Client: The target is the terminase small subunit.

Target sequence: MAAKSKRKRRPAIHVEAPTDEQLGRSEFRRANHGHYRKIPVIDTMLARDQITPQEHALLGYYRDMASLADKSPLKSCIDFSVKGGDIGPSAAITSAILETARIERDLGSLRELARAVAVDDKSIDEWCIAKYGGRERYNGRGEFIAIVPNNEDHVTSMALMEIKMAARRIVR

Starting minibinder sequence: SRERIRRFLREVEETARSNGSDSYETAQAMFRYARALAFSGDPRAVPAYREAARILRRVEESQ

A model of the two together, with the target as the first chain:
Amino acid sequence: MAAKSKRKRRPAIHVEAPTDEQLGRSEFRRANHGHYRKIPVIDTMLARDQITPQEHALLGYYRDMASLADKSPLKSCIDFSVKGGDIGPSAAITSAILETARIERDLGSLRELARAVAVDDKSIDEWCIAKYGGRERYNGRGEFIAIVPNNEDHVTSMALMEIKMAARRIVR
Amino acid sequence: SRERIRRFLREVEETARSNGSDSYETAQAMFRYARALAFSGDPRAVPAYREAARILRRVEESQ
């Protein structure tokens, strides 16, 4: 037994990629900024050697810019009708809005994928299931393993290559 | 928060001295510095992120 017979250790629901339900706050530890964020998908991808440290840094840059832009006082649910605080966004938030717009323009057709994965923390599998549909997968004993994308190997490999291409477009 | 930003800037300077200004270590320190600037609302954040990305590109091209 050269490798552990642990392939069935990865039920799709609970082990491999976080689902939104399984990544409820009980599983998170406090991240630096993100008391309310699950573990970033791109961090998981780096840990699995799916992306390089450079690609991870570039995707993280986009995530940080987009996240700061999305928390702009102009878009915040904190309700700028209260008007008690600063009315306009700070210079850093304004720069993040402009940089996010520039990055998304350069991403072009890869924008939706890059935002889903880097900003919205959707795994490659979740993205592919949403885009191409999914199916149940069972092991040789008939035990349920996972919901996987249709045409799984092809579409997940393609999405991974597209994320790596997106990382290169972030800097130009 | 200002003290934190200064510490990250010193780390950039130290990694550049120890590992070279065009190194993965310096670029990573620059990303951390840029992230601290962004969370502090400092407009230097975007230029710092772009510089970190340029460092990574130069390092990758030299290999």
């Amino acid at each position: 037994m050269a490798a552990k017979s642990k392939r069935k250790r990865r039920p799709a629901i609970h082990v491999e990629a976080p689902t939104d339900e399984q990544l409820g706050r009980s599983e998170f530890r406090r991240a630096n900024h993100g008391h309310y964020r699950k573990i970033p998908v791109i961090d998981t991808m780096l840990a699995r050697d799916q992306i390089t440290p450079q690609e991870h840094a570039l995707l993280g840059y986009y995530r940080d810019m987009a996240s700061l832009a999305d928390k702009s006082p102009l878009k915040s649910c904190i309700d700028f009708s209260v008007k008690g605080g600063d009315i306009g966004p700070s210079a850093a938030i304004t720069s993040a809005i402009l940089e996010t717009a520039r990055i998304e323009r350069d991403l072009g057709s890869l924008r939706e994928l890059a935002r889903a994965v880097a900003v919205d923390d959707k795994s490659i599998d979740e993205w592919c299931i949403a885009k191409y549909g999914g199916r149940e997968r069972y092991n040789g004993r008939g035990e349920f393993i996972a919901i996987v994308p249709n045409n799984e190997d092809h579409v997940t490999s393609m999405a991974l290559m597209e994320i790596k291409m997106a990382a290169r477009r972030i800097v130009r | 928060s200002r003290e934190r930003i200064r510490r990250f800037l010193r780390e950039v300077e130290e990694t550049a001295r120890s590992n070279g200004s065009d190194s993965y270590e310096t670029a990573q320190a620059m990303f951390r510095y840029a992230r601290a600037l962004a969370f502090s609302g400092d407009p230097r954040a975007v230029p710092a992120y772009r510089e970190a990305a340029r460092i990574l590109r130069r390092v990758e091209e030299s290999q």

Consultant: Every structure and effect here is computed rather than measured, resting on a prediction model's assessment of the interface.

Client: The first candidate is A53→G in the binder. What happens?

Consultant: It is predicted to be harmless but no improvement, so the starting design remains the incumbent. A53, in helix 3, only grazes target L58 and V171, which may be why its methyl group seems dispensable. The glycine variant cannot be placed reliably, so that reading is tentative.

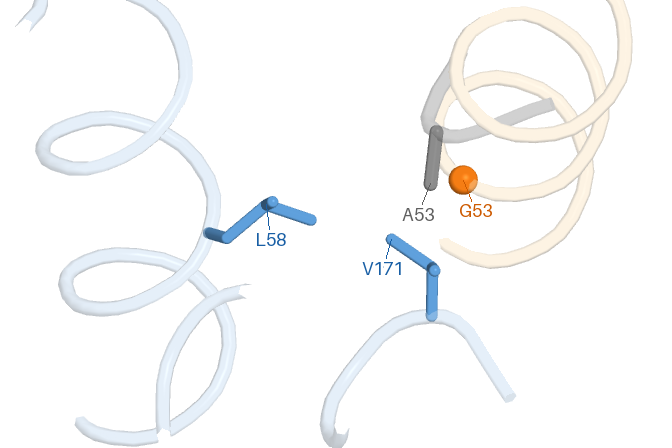
Binder mutation A53→G, with the old side chain in gray, the new residue in orange and target L58 and V171 in blue. Throughout, dashed lines are the polar contacts of just the one model drawn; some don't hold up in repeat predictions, and the text doesn't count them.

Client: What about Y49→N?

Consultant: The calculation disfavors it, and Y49 stays. This helix 3 tyrosine lies against target Y61, D64 and M65 and hydrogen bonds to D64. The variant's pose is uncertain, but asparagine is probably too short to supply the same packing and reach.

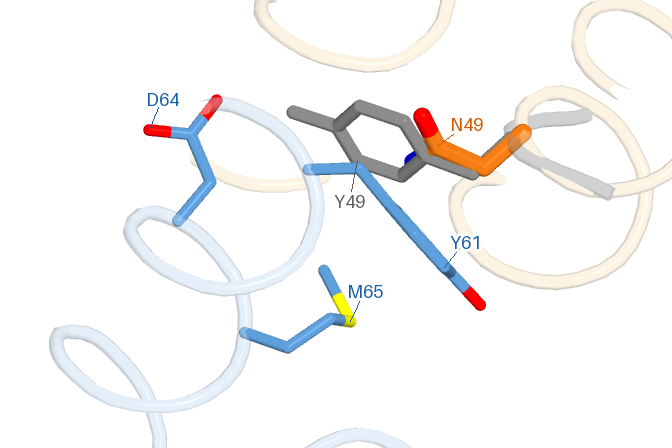
Y49→N overlaid on the earlier design's pose, with target Y61, D64 and M65.

Client: How does F39→L fare?

Consultant: It is predicted to be helpful and becomes the incumbent. Neither phenylalanine nor leucine at this helix 2 position keeps a steady contact with the target, although binder F31 gains packing against target L58. The smaller side chain may let the helix settle differently, which would make the benefit indirect.

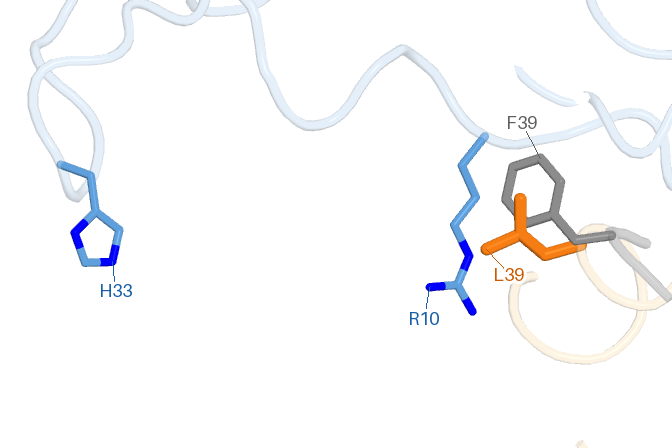
F39→L, shown with target R10 and H33.

Client: And R35→K?

Consultant: That is expected to hurt, so arginine is retained. From helix 2, R35 forms a salt bridge with target D64 while lying near the positive target R63. Lysine keeps the charge but has no dependable pose, suggesting that arginine's reach or its broad guanidinium group matters too.

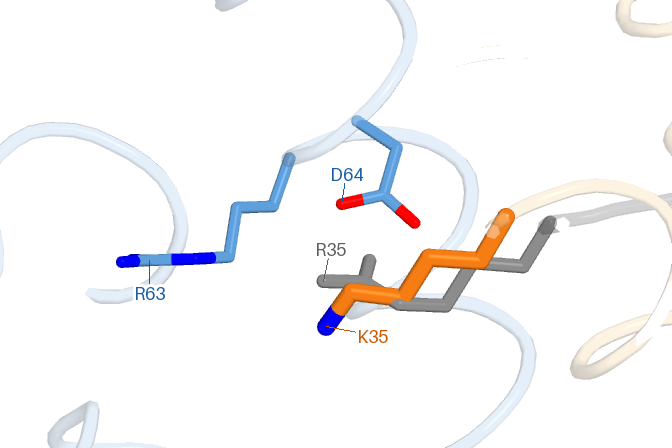
R35→K, shown with target R63 and D64.

Client: What does Y49→F + A53→R do?

Consultant: The pair is predicted to destabilize the complex greatly and is dropped. Phenylalanine lacks the hydroxyl through which Y49 bonds to target D64, while arginine puts a long, charged chain where A53 rests against target V171. Either could be responsible, and there is no trustworthy pose to help separate them.

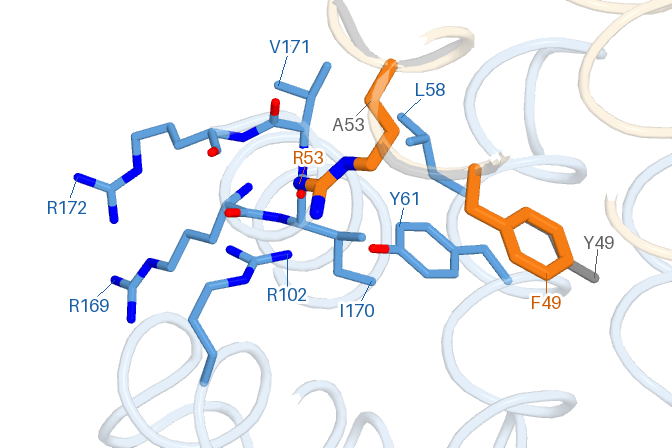
Y49→F + A53→R overlaid on the earlier pose, with target residues including L58, Y61, V171 and R172.

Client: Next is F31→Y.

Consultant: The calculation strongly disfavors it, and the incumbent stands. F31, in helix 2, nestles against target A57, L58 and Y61, a largely nonpolar patch. Tyrosine's placement is unresolved, but its hydroxyl might crowd the patch or be buried without a hydrogen bonding partner.

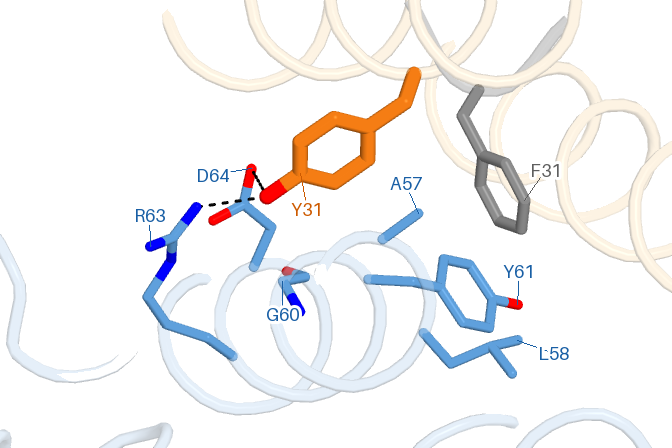
F31→Y, with target residues including A57, L58, G60 and Y61.

Client: What is the effect of V46→R?

Consultant: It is predicted to weaken binding sharply, so valine stays. V46, in helix 3, fits against target M65, S95 and E99. Arginine could in principle pair with that glutamate, but no reliable arrangement emerges. The site is probably too tight for it.

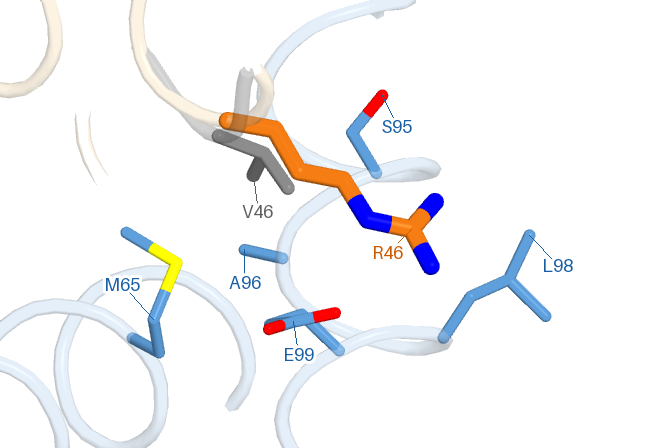
V46→R overlaid on the earlier pose, with target M65, S95, A96, L98 and E99.

Client: And L56→I?

Consultant: This is predicted to strengthen binding greatly, and it joins F39→L in the incumbent. Both isomers pack against target Q54 and L58 from helix 3, and neighboring binder R57 now also leans on target V171. Branching closer to the backbone may adjust the local fit, but the contacts do not explain so large a gain.

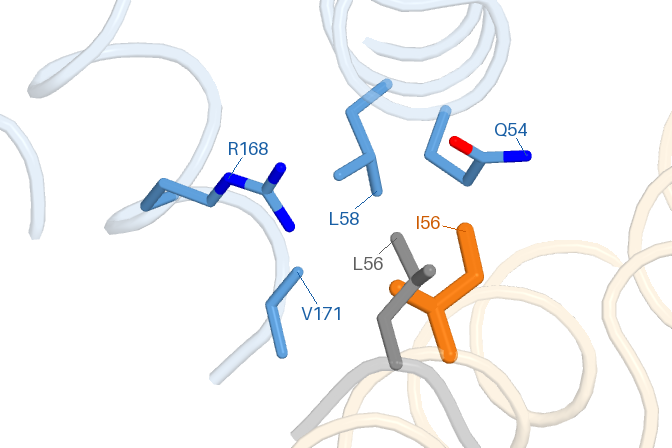
L56→I, shown with target Q54, L58, R168 and V171.

Client: With I56 in place, how does F31→Y do?

Consultant: It is again predicted to be very harmful and is discarded. F31 still meets target A57, L58 and Y61, and the tyrosine variant still lacks a credible pose. The repeat supports the inference that this patch suits a ring without a polar tip.

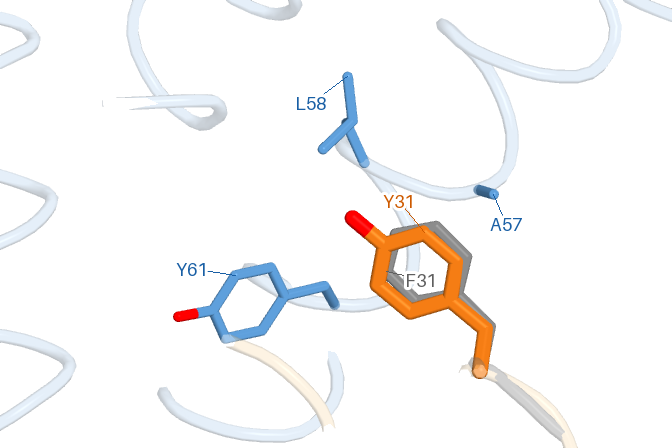
F31→Y overlaid on the earlier pose, with target A57, L58 and Y61.

Client: And V46→R on this incumbent?

Consultant: It is expected to hurt badly here too, so V46 remains. Valine has the same target neighbors, M65, S95 and E99, and arginine again cannot be positioned with confidence. The mutation farther along helix 3 apparently makes no extra room here.

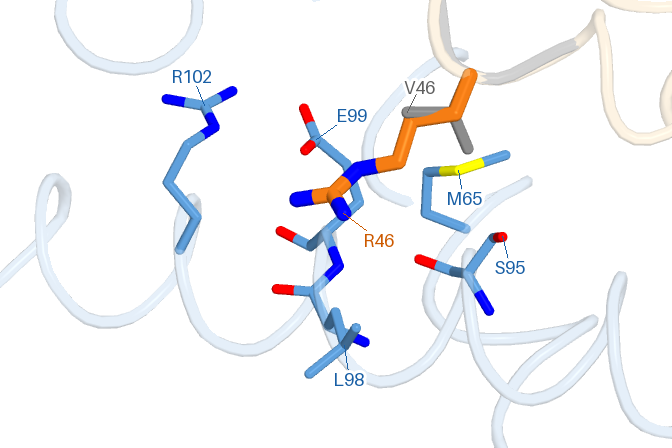
V46→R overlaid on the earlier pose, with target M65, S95, L98, E99 and R102.

Client: What about R35→A + V46→I?

Consultant: The calculation heavily disfavors this candidate, and neither mutation is kept. Alanine cannot make the salt bridge to target D64, and isoleucine adds a carbon where valine fits against target M65, S95 and E99. Lost charge pairing and crowding are both plausible, but the pose is uncertain and neither mutation is tested alone.

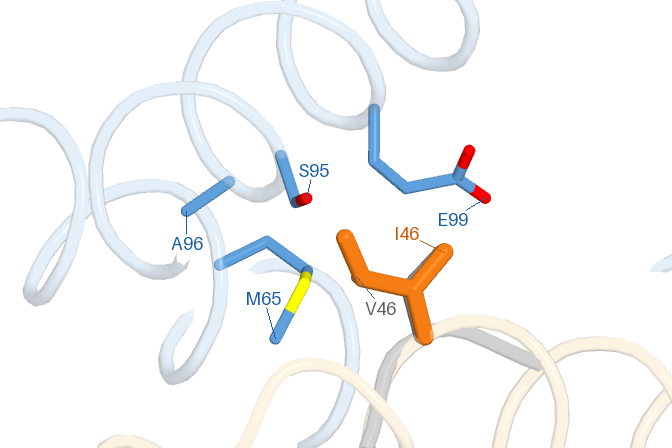
V46→I overlaid on the earlier pose, with target M65, S95, A96 and E99.

Client: How does D42→E + R44→L compare?

Consultant: It is predicted to destabilize the complex, so the incumbent holds. Binder D42, in the loop, has no steady target contact, and glutamate there only brushes target A92. Position 44, in helix 3, has none with either side chain. The contacts leave the loss unexplained, though the pair might disturb the turn into the helix.

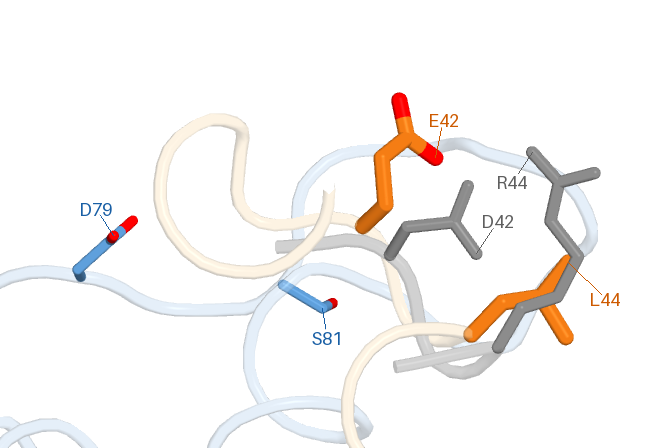
D42→E + R44→L, shown with target D79 and S81.

Client: In the same loop, what does G41→I do?

Consultant: It is predicted to stabilize the complex greatly and is carried forward. Glycine only skims target A92, whereas isoleucine reaches target L68, K71 and I93. Binder P43 also gains packing against target A92, while binder R57 loses its packing against target V171. The likely benefit is that a hydrophobic side chain covers nonpolar surface that glycine leaves open, perhaps including the lysine's carbon stem.

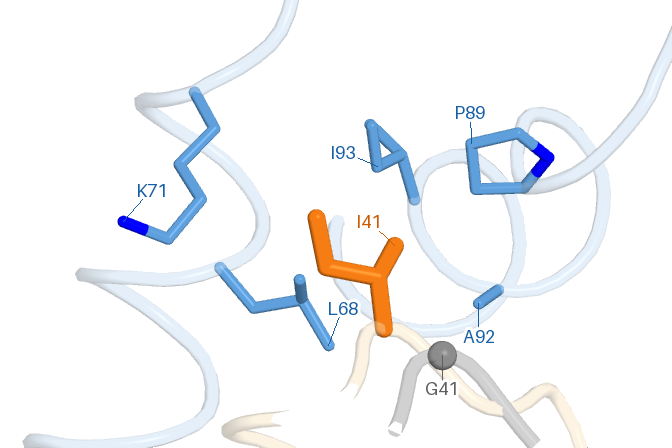
G41→I, shown with target L68, K71, P89, A92 and I93.

Client: What about A38→F, nearby in helix 2?

Consultant: It is predicted to weaken binding, so alanine stays. A38 lightly touches target L68, and phenylalanine packs against target D64, M65 and L68. However, binder I41 loses target L68 and I93, and binder Q28 loses a hydrogen bond to the backbone of target P53. The ring seems to compete with I41 and shift the binder, so a local gain costs contacts elsewhere.

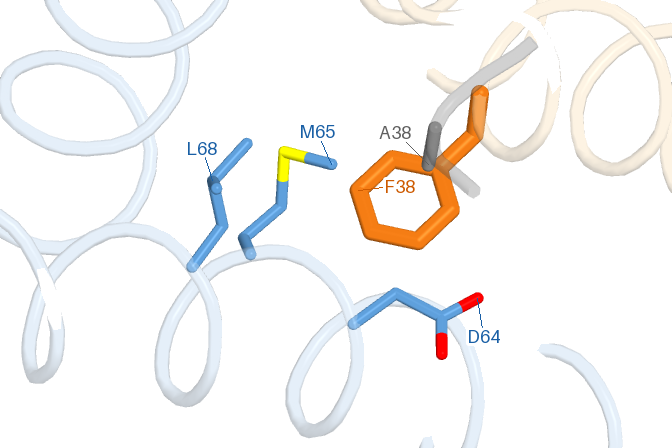
A38→F, shown with target D64, M65 and L68.

Client: Next is A52→M + E60→D.

Consultant: The calculation favors the pair, and both helix 3 mutations enter the incumbent. A52 has no steady target contact, but methionine extends to target A57, L58 and Y61. The shorter D60 gives up the salt bridge from E60 to target R168. Meanwhile, binder F31 trades target L58 and Y61 for H56 and G60, and binder A38 meets target D64. Methionine's packing plausibly outweighs the lost bridge, but the two effects are not separated.

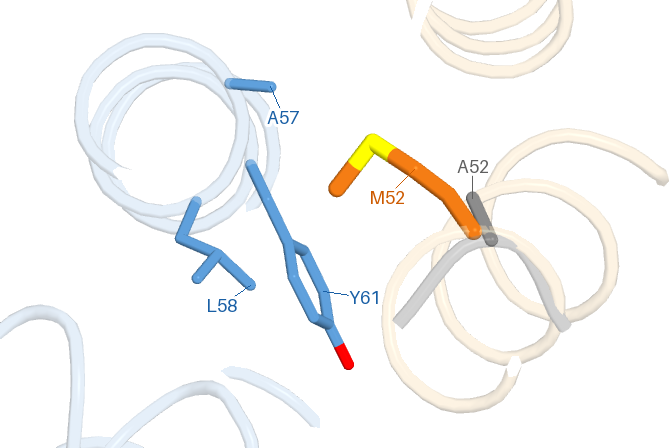
A52→M, shown with target A57, L58 and Y61.

Client: What does Y49→F do by itself?

Consultant: It is predicted to be very harmful, and tyrosine is kept. Phenylalanine offers the same ring for target Y61, D64 and M65, yet yields no reliable pose. Since only the hydroxyl is removed, its hydrogen bond to target D64 looks important. This loss could also account for the earlier Y49→F + A53→R result, though it does not show that R53 is tolerated.

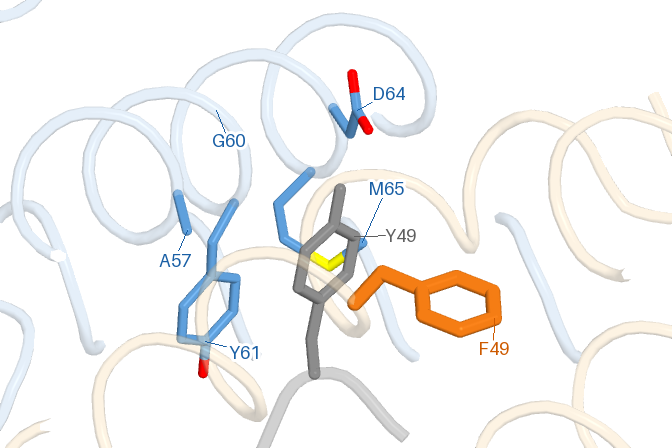
Y49→F overlaid on the earlier pose, with target residues including Y61, D64 and M65.

Client: And Y49→K?

Consultant: That is expected to hurt severely, leaving the incumbent unchanged. Lysine could in principle pair with target D64, but it has no flat ring to lay against target Y61 and M65, and its placement is uncertain. Together with asparagine and phenylalanine, it suggests that this site needs both the ring and the hydroxyl.

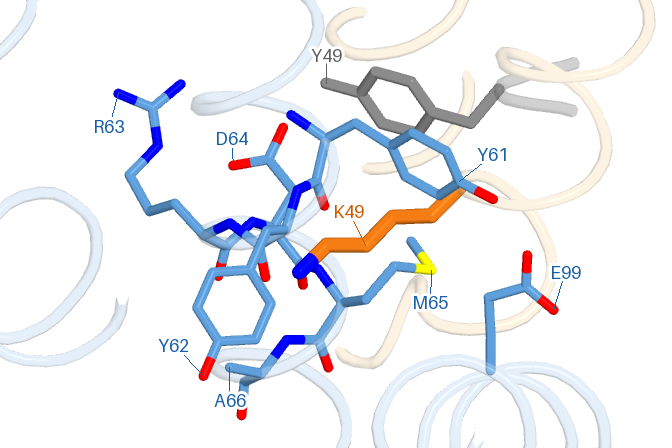
Y49→K overlaid on the earlier pose, with target residues including Y61, R63, D64 and M65.

Client: How does I56→A fare?

Consultant: The calculation disfavors it, so I56 stays. Isoleucine now touches target Q54, L58 and V171, while alanine retains only Q54. Losing the two hydrophobic partners is the likely cost.

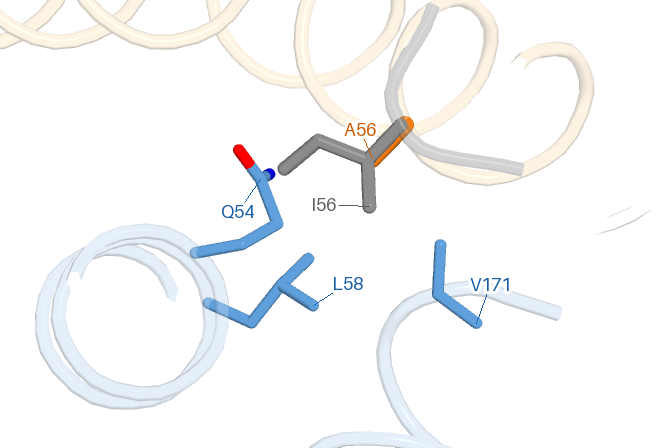
I56→A, shown with target Q54, L58 and V171.

Client: And I56→L?

Consultant: It is predicted to be harmless, with no gain, and the incumbent keeps isoleucine. Leucine holds target Q54 and L58 but not V171. Isoleucine's large earlier advantage does not reappear, so the preference between the isomers seems to depend on the rest of the binder.

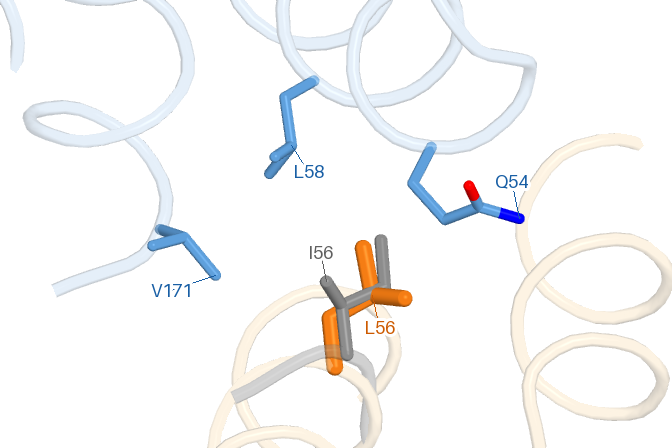
I56→L, shown with target Q54, L58 and V171.

Client: Which design is best overall?

Consultant: The one carrying F39→L + G41→I + A52→M + L56→I + E60→D. The calculation strongly favors it over the start, and its interface is predicted with confidence.

Final sequence: SRERIRRFLREVEETARSNGSDSYETAQAMFRYARALALSIDPRAVPAYREMARIIRRVDESQ

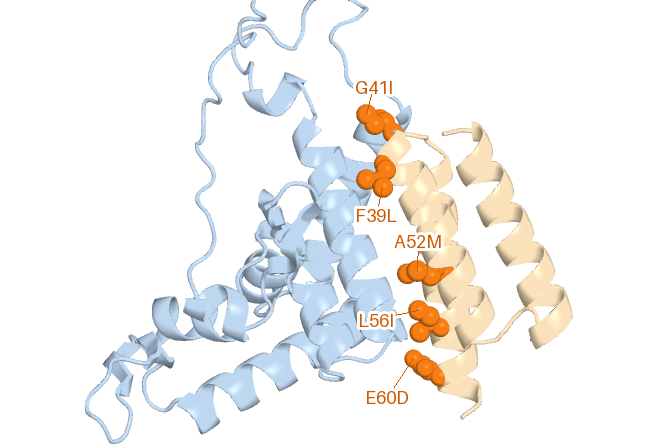
The final complex, with the target in pale blue, the binder in pale orange and side chains that differ from the start as orange spheres.

Client: So what does this target want from a binder?

Consultant: The predictions favor two polar anchors on target D64: a hydrogen bond from binder Y49, whose ring also covers target Y61 and M65, and a salt bridge from binder R35. Binder R50 adds a salt bridge to target E99, and binder R57 bonds to the backbone of target V171 and R172, though neither is tested by mutation.

Around the anchors, they favor nonpolar side chains sized to each site. That means phenylalanine at binder position 31 beside target A57, a compact valine at 46 against target M65, S95 and E99, and isoleucine at 41 reaching target L68, K71 and I93. Position 56 suits isoleucine or leucine, long enough to meet target L58. Methionine at 52 covers target A57, L58 and Y61 and is favored together with D60, while leucine at 39 seems to help indirectly.

The predictions argue against replacing binder Y49, swapping R35 for lysine, adding a hydroxyl at 31, placing arginine at 46 or trimming 56 to alanine. They also disfavor D42→E + R44→L, and a bulky ring at 38, which gains contacts of its own at the expense of those elsewhere.